# Antibody substitutions against a Kushneria DUF3253 protein

The target is a DUF3253 domain-containing protein from Kushneria: MSDVSEHAIADTLMALAHRRGRDKSFCPSEAARTLFDESHWREHMADVRQVAADLARQGRLDMLSRGSLLSPDVAHSGPIRLRLC

The starting antibody Fv, numbered sequentially along each chain: VH: EVQLQESGPSLVKPSQTLSLTCSVTGDSIRYAKWSWIRKFPGNKLEYMGYITDTGYTEYHPSLKSRISITRDTSKNQYYLQLNSVTTEDTATYYCASGILDVWGAGTTVTVSS VL: DIVLTQSPATLSVTPGDSVSLSCRASQSVDKALHWYQQKSHESPRLLIKYASTRASGIPSRFSGSGSGTDFTLSINSVETEDFGMYFCQQDYRGKVTFGGGTKLEIK

Predicted starting complex, target first:
């Protein structure tokens, strides 16, 4: 369960991003539900969001709120979505 | 702290291939995006392209027919090849990472007979 | 391709002046607009990312604003170390272009 590496999270996020293409966004929870069982995936959302922010800092993903770009280095309370750059 | 350093020839003859190396030192960049940028005389910057940690590349459309960006993970290096250079390729070449937040010192390449 | 137009091309000022540099995009780049400083014989230095977020270690006299097509870099009370070239750069949807630059020079 908690053995899932940051690499596995990153690979899952990038696979979801590529599947959706550059014009569609997805929720980070889709990666968590893919990687963790139904009773535990919420507990890993902080790790998933952190890896997503790392990917965004490298210019690999966009982080979005209500369709607008977010800086990965600015704290944001509320739902985010991800999109392939 | 991650550091980038360009190396390669300072002089290349027209029609030859320009080959540059970017050496990466310091802490590992996870999920990295490695870019090449050049600055022409007259202070014009041009983004040339990138390679990712998985080997995916994208190139500037005007360079696509003659550019190649590759990497060697065992040496922690990535490379630029630009074929069939002309004097118009004379520039300072930089490697950079991420959203271009970390840059190498740059290396000046002159293309001349 | 998204063209970034910077104005003015050259800005001559006295230390202590406050200045604004403009970057206009040919189409919306949302907040995917970043600002760089490049002094003579140095590599570019990231100042502002995502239109308004100061990069680590950048003095508070630098600030950025804008979204969409019109962006501004402001320098409150220019210091002697601030003279040099300033570039905007966009990476909206992964396509990277740079502006032509503004030279900030001493009057």
């Amino acid at each position: 369960m908690s053995d899932v590496s940051e690499h596995a999270i990153a690979d899952t996020l990038m696979a979801l991003a590529h599947r959706r293409g550059r014009d569609k966004s997805f929720c980070p929870s889709e990666a968590a539900r893919t990687l963790f069982d139904e009773s535990h995936w919420r507990e890993h959302m902080a790790d998933v969001r952190q890896v997503a922010a790392d990917l965004a800092r490298q210019g690999r993903l966009d982080m979005l709120s209500r369709g607008s770009l977010l800086s990965p280095d600015v704290a944001h309370s509320g739902p985010i979505r991800l999109r392939l750059c | 702290e991650v550091q980038l350093q360009e190396s390669g020839p300072s002089l290349v003859k027209p029609s030859q291939t320009l080959s540059l190396t970017c050496s990466v030192t310091g802490d590992s960049i996870r999920y990295a995006k490695w870019s090449w940028i050049r600055k022409f005389p007259g202070n014009k910057l041009e983004y040339m392209g990138y390679i990712t940690d998985t080997g995916y590349t994208e190139y500037h459309p005007s360079l696509k027919s003659r550019i190649s960006i590759t990497r060697d993970t065992s040496k922690n290096q990535y490379y630029l090849q630009l074929n069939s250079v002309t004097t118009e390729d004379t520039a300072t070449y930089y490697c950079a990472s991420g959203i271009l937040d970390v840059w190498g010192a740059g290396t000046t390449v002159t293309v001349s007979s | 391709d998204i063209v970034l137009t910077q104005s003015p091309a050259t800005l001559s000022v006295t230390p202590g002046d406050s200045v604004s540099l403009s970057c206009r995009a040919s189409q919306s780049v949302d907040k995917a607009l970043h600002w760089y400083q490049q002094k003579s014989h140095e590599s570019p230095r990231l100042l502002i990312k995502y239109a308004s977020t100061r990069a680590s270690g950048i003095p508070s006299r630098f600030s950025g604003s804008g979204s969409g097509t019109d962006f501004t870099l402001s320098i409150n009370s220019v210091e002697t170390e601030d003279f040099g070239m300033y570039f905007c750069q966009q990476d909206y949807r992964g396509k990277v272009t740079f502006g032509g630059g503004t030279k900030l020079e001493i009057k």

All structures and outcomes here are computed predictions, not laboratory measurements.

## The CDR2 loops and other aromatic sites

Problem: What do light K49Y, in the framework, and light Y50N, in CDR-L2, do together?

Solution: The variant is predicted to bind far more weakly, with no reliable pose. Light Lys49 forms a salt bridge with target Asp73, and light Tyr50 rests against target Ser71 and Pro72. Losing either the charge or the ring could be responsible.

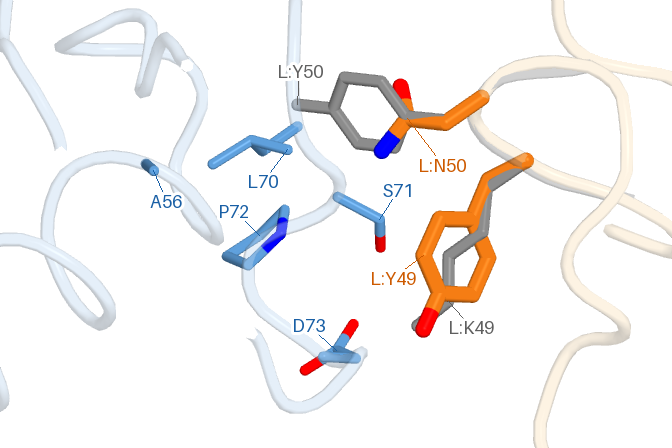
Light K49Y and Y50N overlaid near target Ser71, Pro72 and Asp73, with old side chains gray, new ones orange and target residues blue. The close-ups each come from a single predicted structure, whose polar contacts are dashed; a bond that most other predictions lack is treated as absent in the text.

Problem: How does heavy T52Y (CDR-H2) fare with light T53E (CDR-L2)?

Solution: The pair is predicted to be strongly deleterious. Heavy Thr52 lies against target Arg60, while light Thr53 grazes target Ser71 and Val74. The variant cannot be placed reliably, and neither substitution is isolated here.

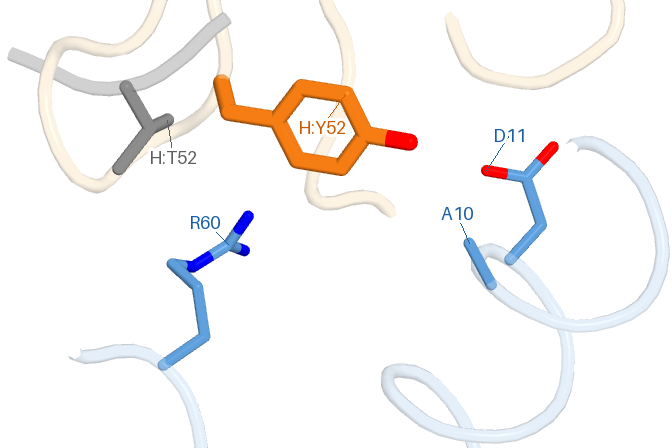
Heavy T52Y beside target Ala10, Asp11 and Arg60.

Problem: What follows from heavy W34L (CDR-H1) plus light Y92H (CDR-L3)?

Solution: The combination is predicted to be neutral and is not kept. Neither position holds a steady target contact before or after, although heavy Ile29 stops packing against target Gln58.

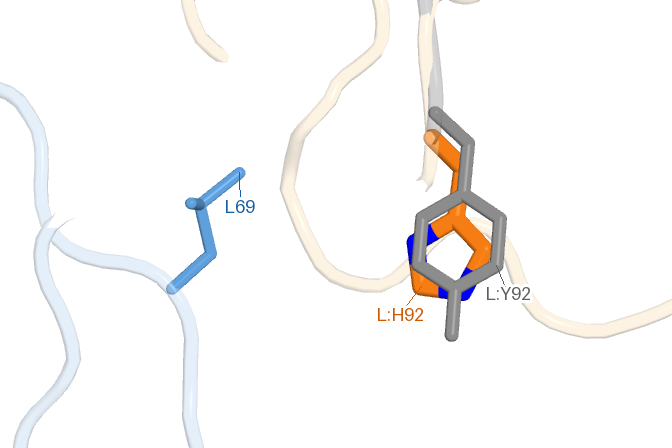
Light Y92H near target Leu69.

## CDR-L1, CDR-L2 and the heavy loops

Problem: What happens with light D30G in CDR-L1?

Solution: A much weaker binder is expected, without a dependable pose. Light Asp30 packs against target Leu69 and hydrogen-bonds to its backbone. Glycine has no side chain for either job and may also loosen the loop.

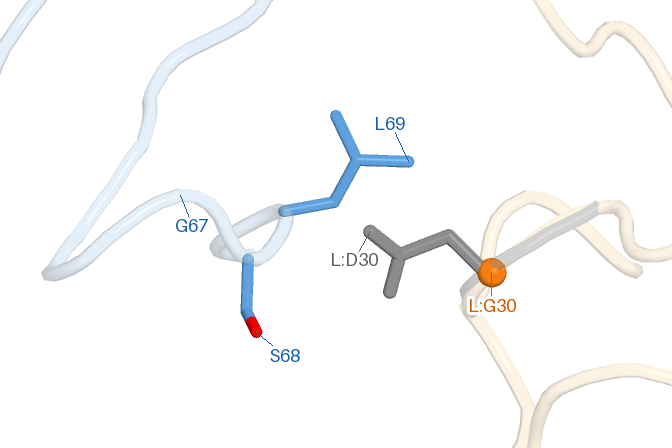
Light D30G overlaid beside target Gly67, Ser68 and Leu69.

Problem: What does light T53E do alone?

Solution: It is predicted to be strongly deleterious, leaving the pose uncertain. Threonine's faint contacts explain little, but glutamate may be repelled by nearby target Asp73. This substitution could account for its earlier pairing with heavy T52Y faring poorly.

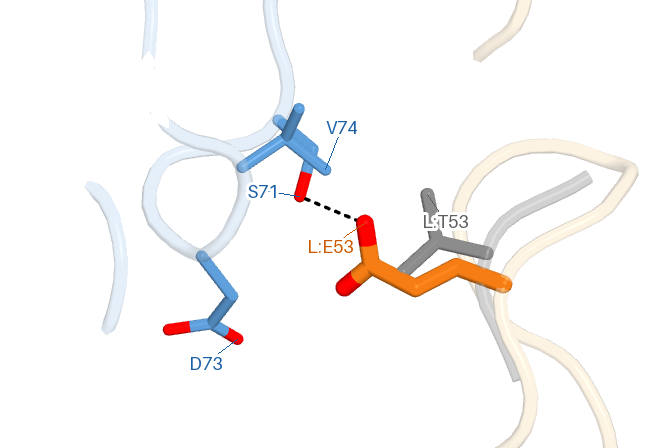
Light T53E beside target Ser71, Asp73 and Val74.

Problem: How do heavy E58L (CDR-H2) and I99F (CDR-H3) combine?

Solution: Predicted binding is far weaker, and no clear pose emerges. Leucine cannot keep heavy Glu58's salt bridge with target Arg22. Heavy Ile99 only brushes target Ala56 through Gly59, where phenylalanine might not fit. Their separate effects are unknown.

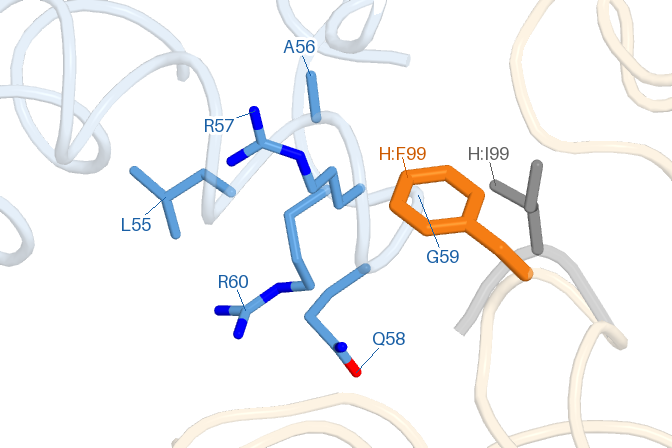
Heavy I99F overlaid beside target Leu55 through Arg60.

Problem: What is the effect of light K31F in CDR-L1?

Solution: The variant is expected to be a much weaker binder and has no settled pose. Light Lys31 makes only glancing contact with target Leu69, so the contacts leave this result unexplained.

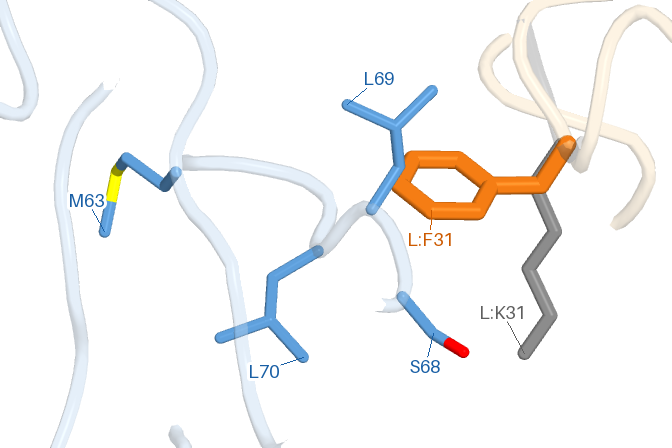
Light K31F overlaid near target Met63, Ser68, Leu69 and Leu70.

Problem: How does light Y50A compare with the current lead?

Solution: It is predicted to bind far more weakly, with an uncertain pose. Alanine's methyl group cannot cover target Ser71 and Pro72 as tyrosine does. Aromatic rings pack well against proline, which suggests that this ring helps anchor the light chain.

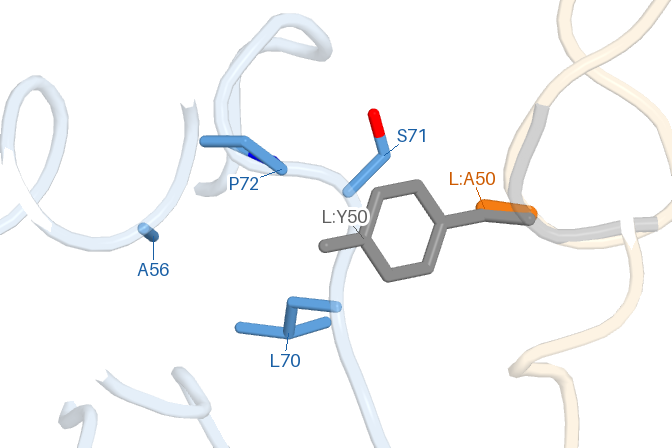
Light Y50A overlaid beside target Ser71 and Pro72.

## CDR-L3 and the first and second CDRs

Problem: What comes of heavy E58I with light G94T in CDR-L3?

Solution: The pair is predicted to be strongly deleterious and yields no trustworthy pose. Isoleucine cannot form the salt bridge to target Arg22, and threonine adds bulk where light Gly94 skims target Cys85. Either could contribute.

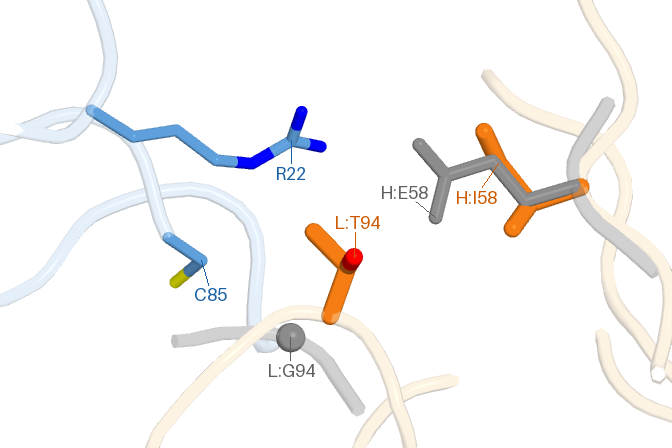
Heavy E58I and light G94T overlaid near target Arg22 and Cys85.

Problem: What about light Y50W with light R93K in CDR-L3?

Solution: A far weaker binder is expected, with no reliable placement. Tryptophan is bulkier than the tyrosine against target Pro72, and lysine is shorter than the arginine paired with target Asp23. Keeping aromaticity and charge appears insufficient, though the cause is unresolved.

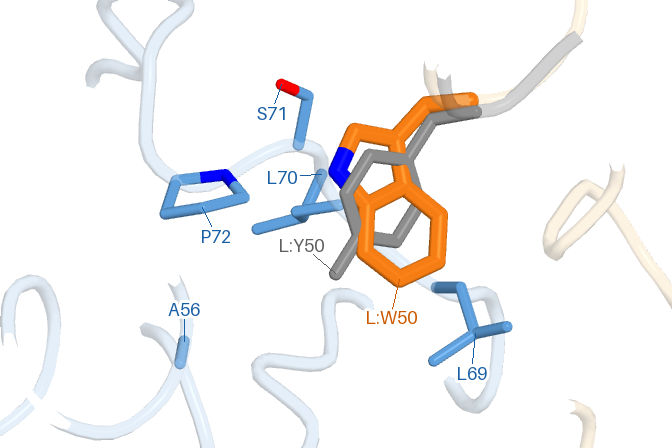
Light Y50W overlaid beside target Leu69, Ser71 and Pro72.

Problem: How does heavy E58T fare alone?

Solution: It is predicted to be neutral, so the current lead stays. Threonine has no steady target contact, and with the salt bridge gone, target Arg22 sits near the similarly charged light Arg93. The bridge thus seems dispensable. The leucine and isoleucine variants may have suffered from their hydrophobicity or their accompanying substitutions.

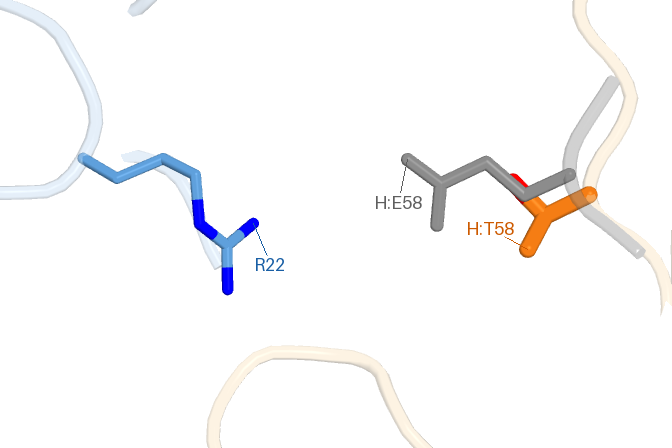
Heavy E58T near target Arg22.

Problem: What does heavy Y31H do in CDR-H1?

Solution: Much weaker binding is predicted, without a credible pose. Heavy Tyr31 packs among target Ala10, Val51, Asp54 and Leu55, hydrogen-bonds to the backbone of target Glu6, and bonds through its own backbone to target Arg60. Smaller, more polar histidine probably fills this largely hydrophobic site between helices poorly.

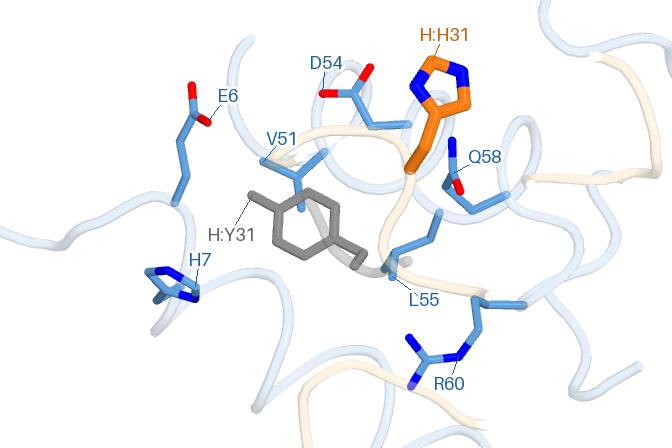
Heavy Y31H overlaid among target Glu6, Val51, Asp54, Leu55 and Arg60.

Problem: What is the outcome of light G94S?

Solution: It is predicted to be strongly deleterious, and the pose becomes uncertain. Glycine's slight contact with target Cys85 hardly explains this. Since the threonine variant also fares poorly, the loop may need glycine's small size or backbone freedom.

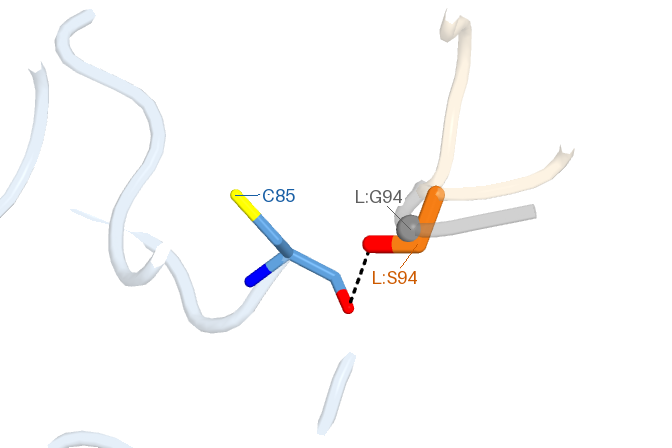
Light G94S near target Cys85.

Problem: How do light K31D and R93Q act together?

Solution: The variant is predicted to bind far more weakly and has no dependable pose. Aspartate reverses a charge near target Leu69, while neutral glutamine cannot form a salt bridge with target Asp23. Neither effect is isolated.

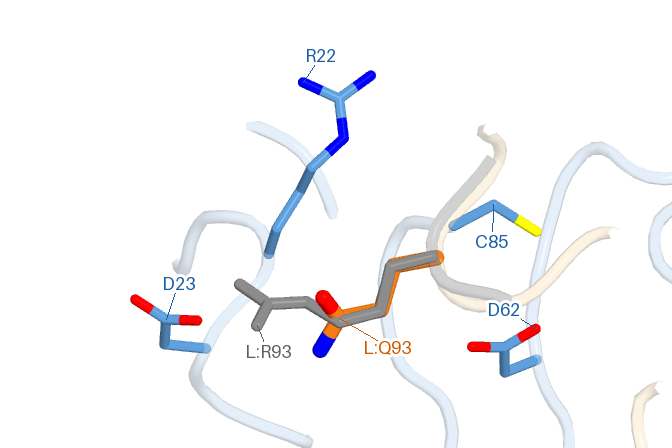
Light R93Q overlaid near target Arg22, Asp23, Asp62 and Cys85.

## Light-chain loops and CDR-H2

Problem: What happens with light D30S?

Solution: This variant is expected to be a much weaker binder, with an unresolved pose. Serine can hydrogen-bond but is shorter and uncharged. Together with D30G, this suggests that the backbone of target Leu69 calls for aspartate's reach or charge.

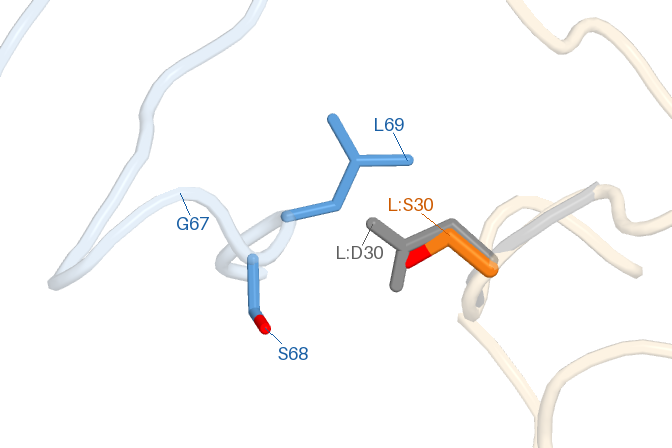
Light D30S overlaid beside target Gly67, Ser68 and Leu69.

Problem: How does heavy T52Y fare with light A32G in CDR-L1?

Solution: The pair is predicted to be beneficial and becomes the current lead. Heavy Tyr52 keeps threonine's contact with target Arg60 and also reaches target Met14. Light Gly32, like alanine, only grazes target Leu69. Heavy Tyr56 now packs against target His18, and heavy Tyr31 gains packing against target Arg60 but loses its hydrogen bond to target Glu6. Broader aromatic packing may explain the gain, though neither substitution is tested alone.

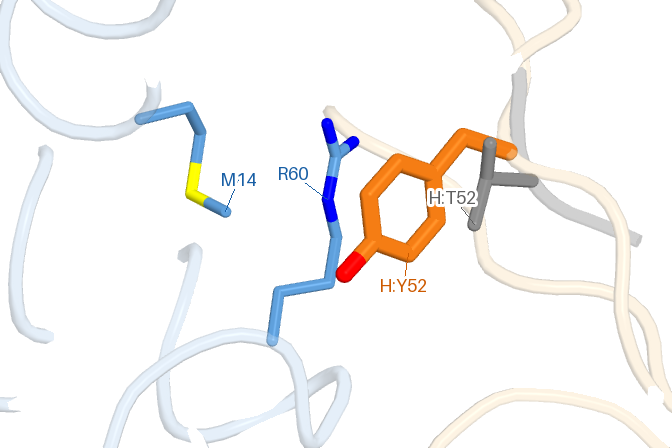
Heavy T52Y beside target Met14 and Arg60.

Problem: What does light D91Q in CDR-L3 do to this lead?

Solution: The variant is predicted to bind more tightly and becomes the current lead. Light Asp91 has no steady target contact, whereas Gln91 packs against target Cys85. The longer, neutral side chain plausibly reaches the target better.

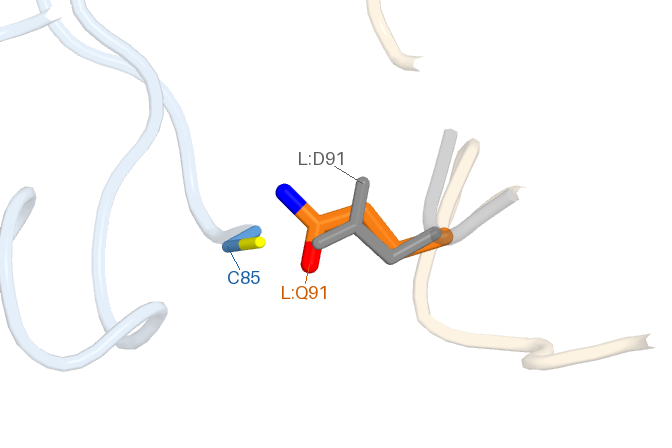
Light D91Q beside target Cys85.

## What this target wants

The best design carries heavy T52Y, light A32G and light D91Q, and is expected to be a far stronger binder than the start: VH: EVQLQESGPSLVKPSQTLSLTCSVTGDSIRYAKWSWIRKFPGNKLEYMGYIYDTGYTEYHPSLKSRISITRDTSKNQYYLQLNSVTTEDTATYYCASGILDVWGAGTTVTVSS VL: DIVLTQSPATLSVTPGDSVSLSCRASQSVDKGLHWYQQKSHESPRLLIKYASTRASGIPSRFSGSGSGTDFTLSINSVETEDFGMYFCQQQYRGKVTFGGGTKLEIK

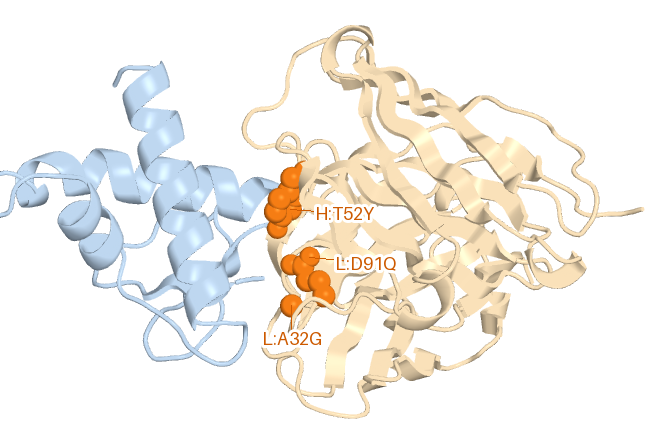
The final complex, with the target pale blue, the binder pale orange and substituted side chains as orange spheres.

On the heavy chain, the predictions favor Tyr31 between the target's helices, and Tyr52 and Asp53 against target Arg60. Tyr52 is supported only alongside light Gly32, and its contact with target Met14 does not persist in the final model. Heavy position 58 tolerates threonine in place of its salt-bridging glutamate.

On the light chain, they favor Asp30 at the backbone of target Leu69, Tyr50 over target Ser71 and Pro72, neutral Gln91 against target Cys85, and glycine at position 94. Light Lys49 and Arg93 complement target Asp73 and Asp23, although neither is tested alone.

The predictions argue against shrinking heavy Tyr31, light Asp30 or light Tyr50, and against light-chain glutamate at 53, phenylalanine at 31 or a side chain at 94. Even positions with little target contact can be sensitive to substitution.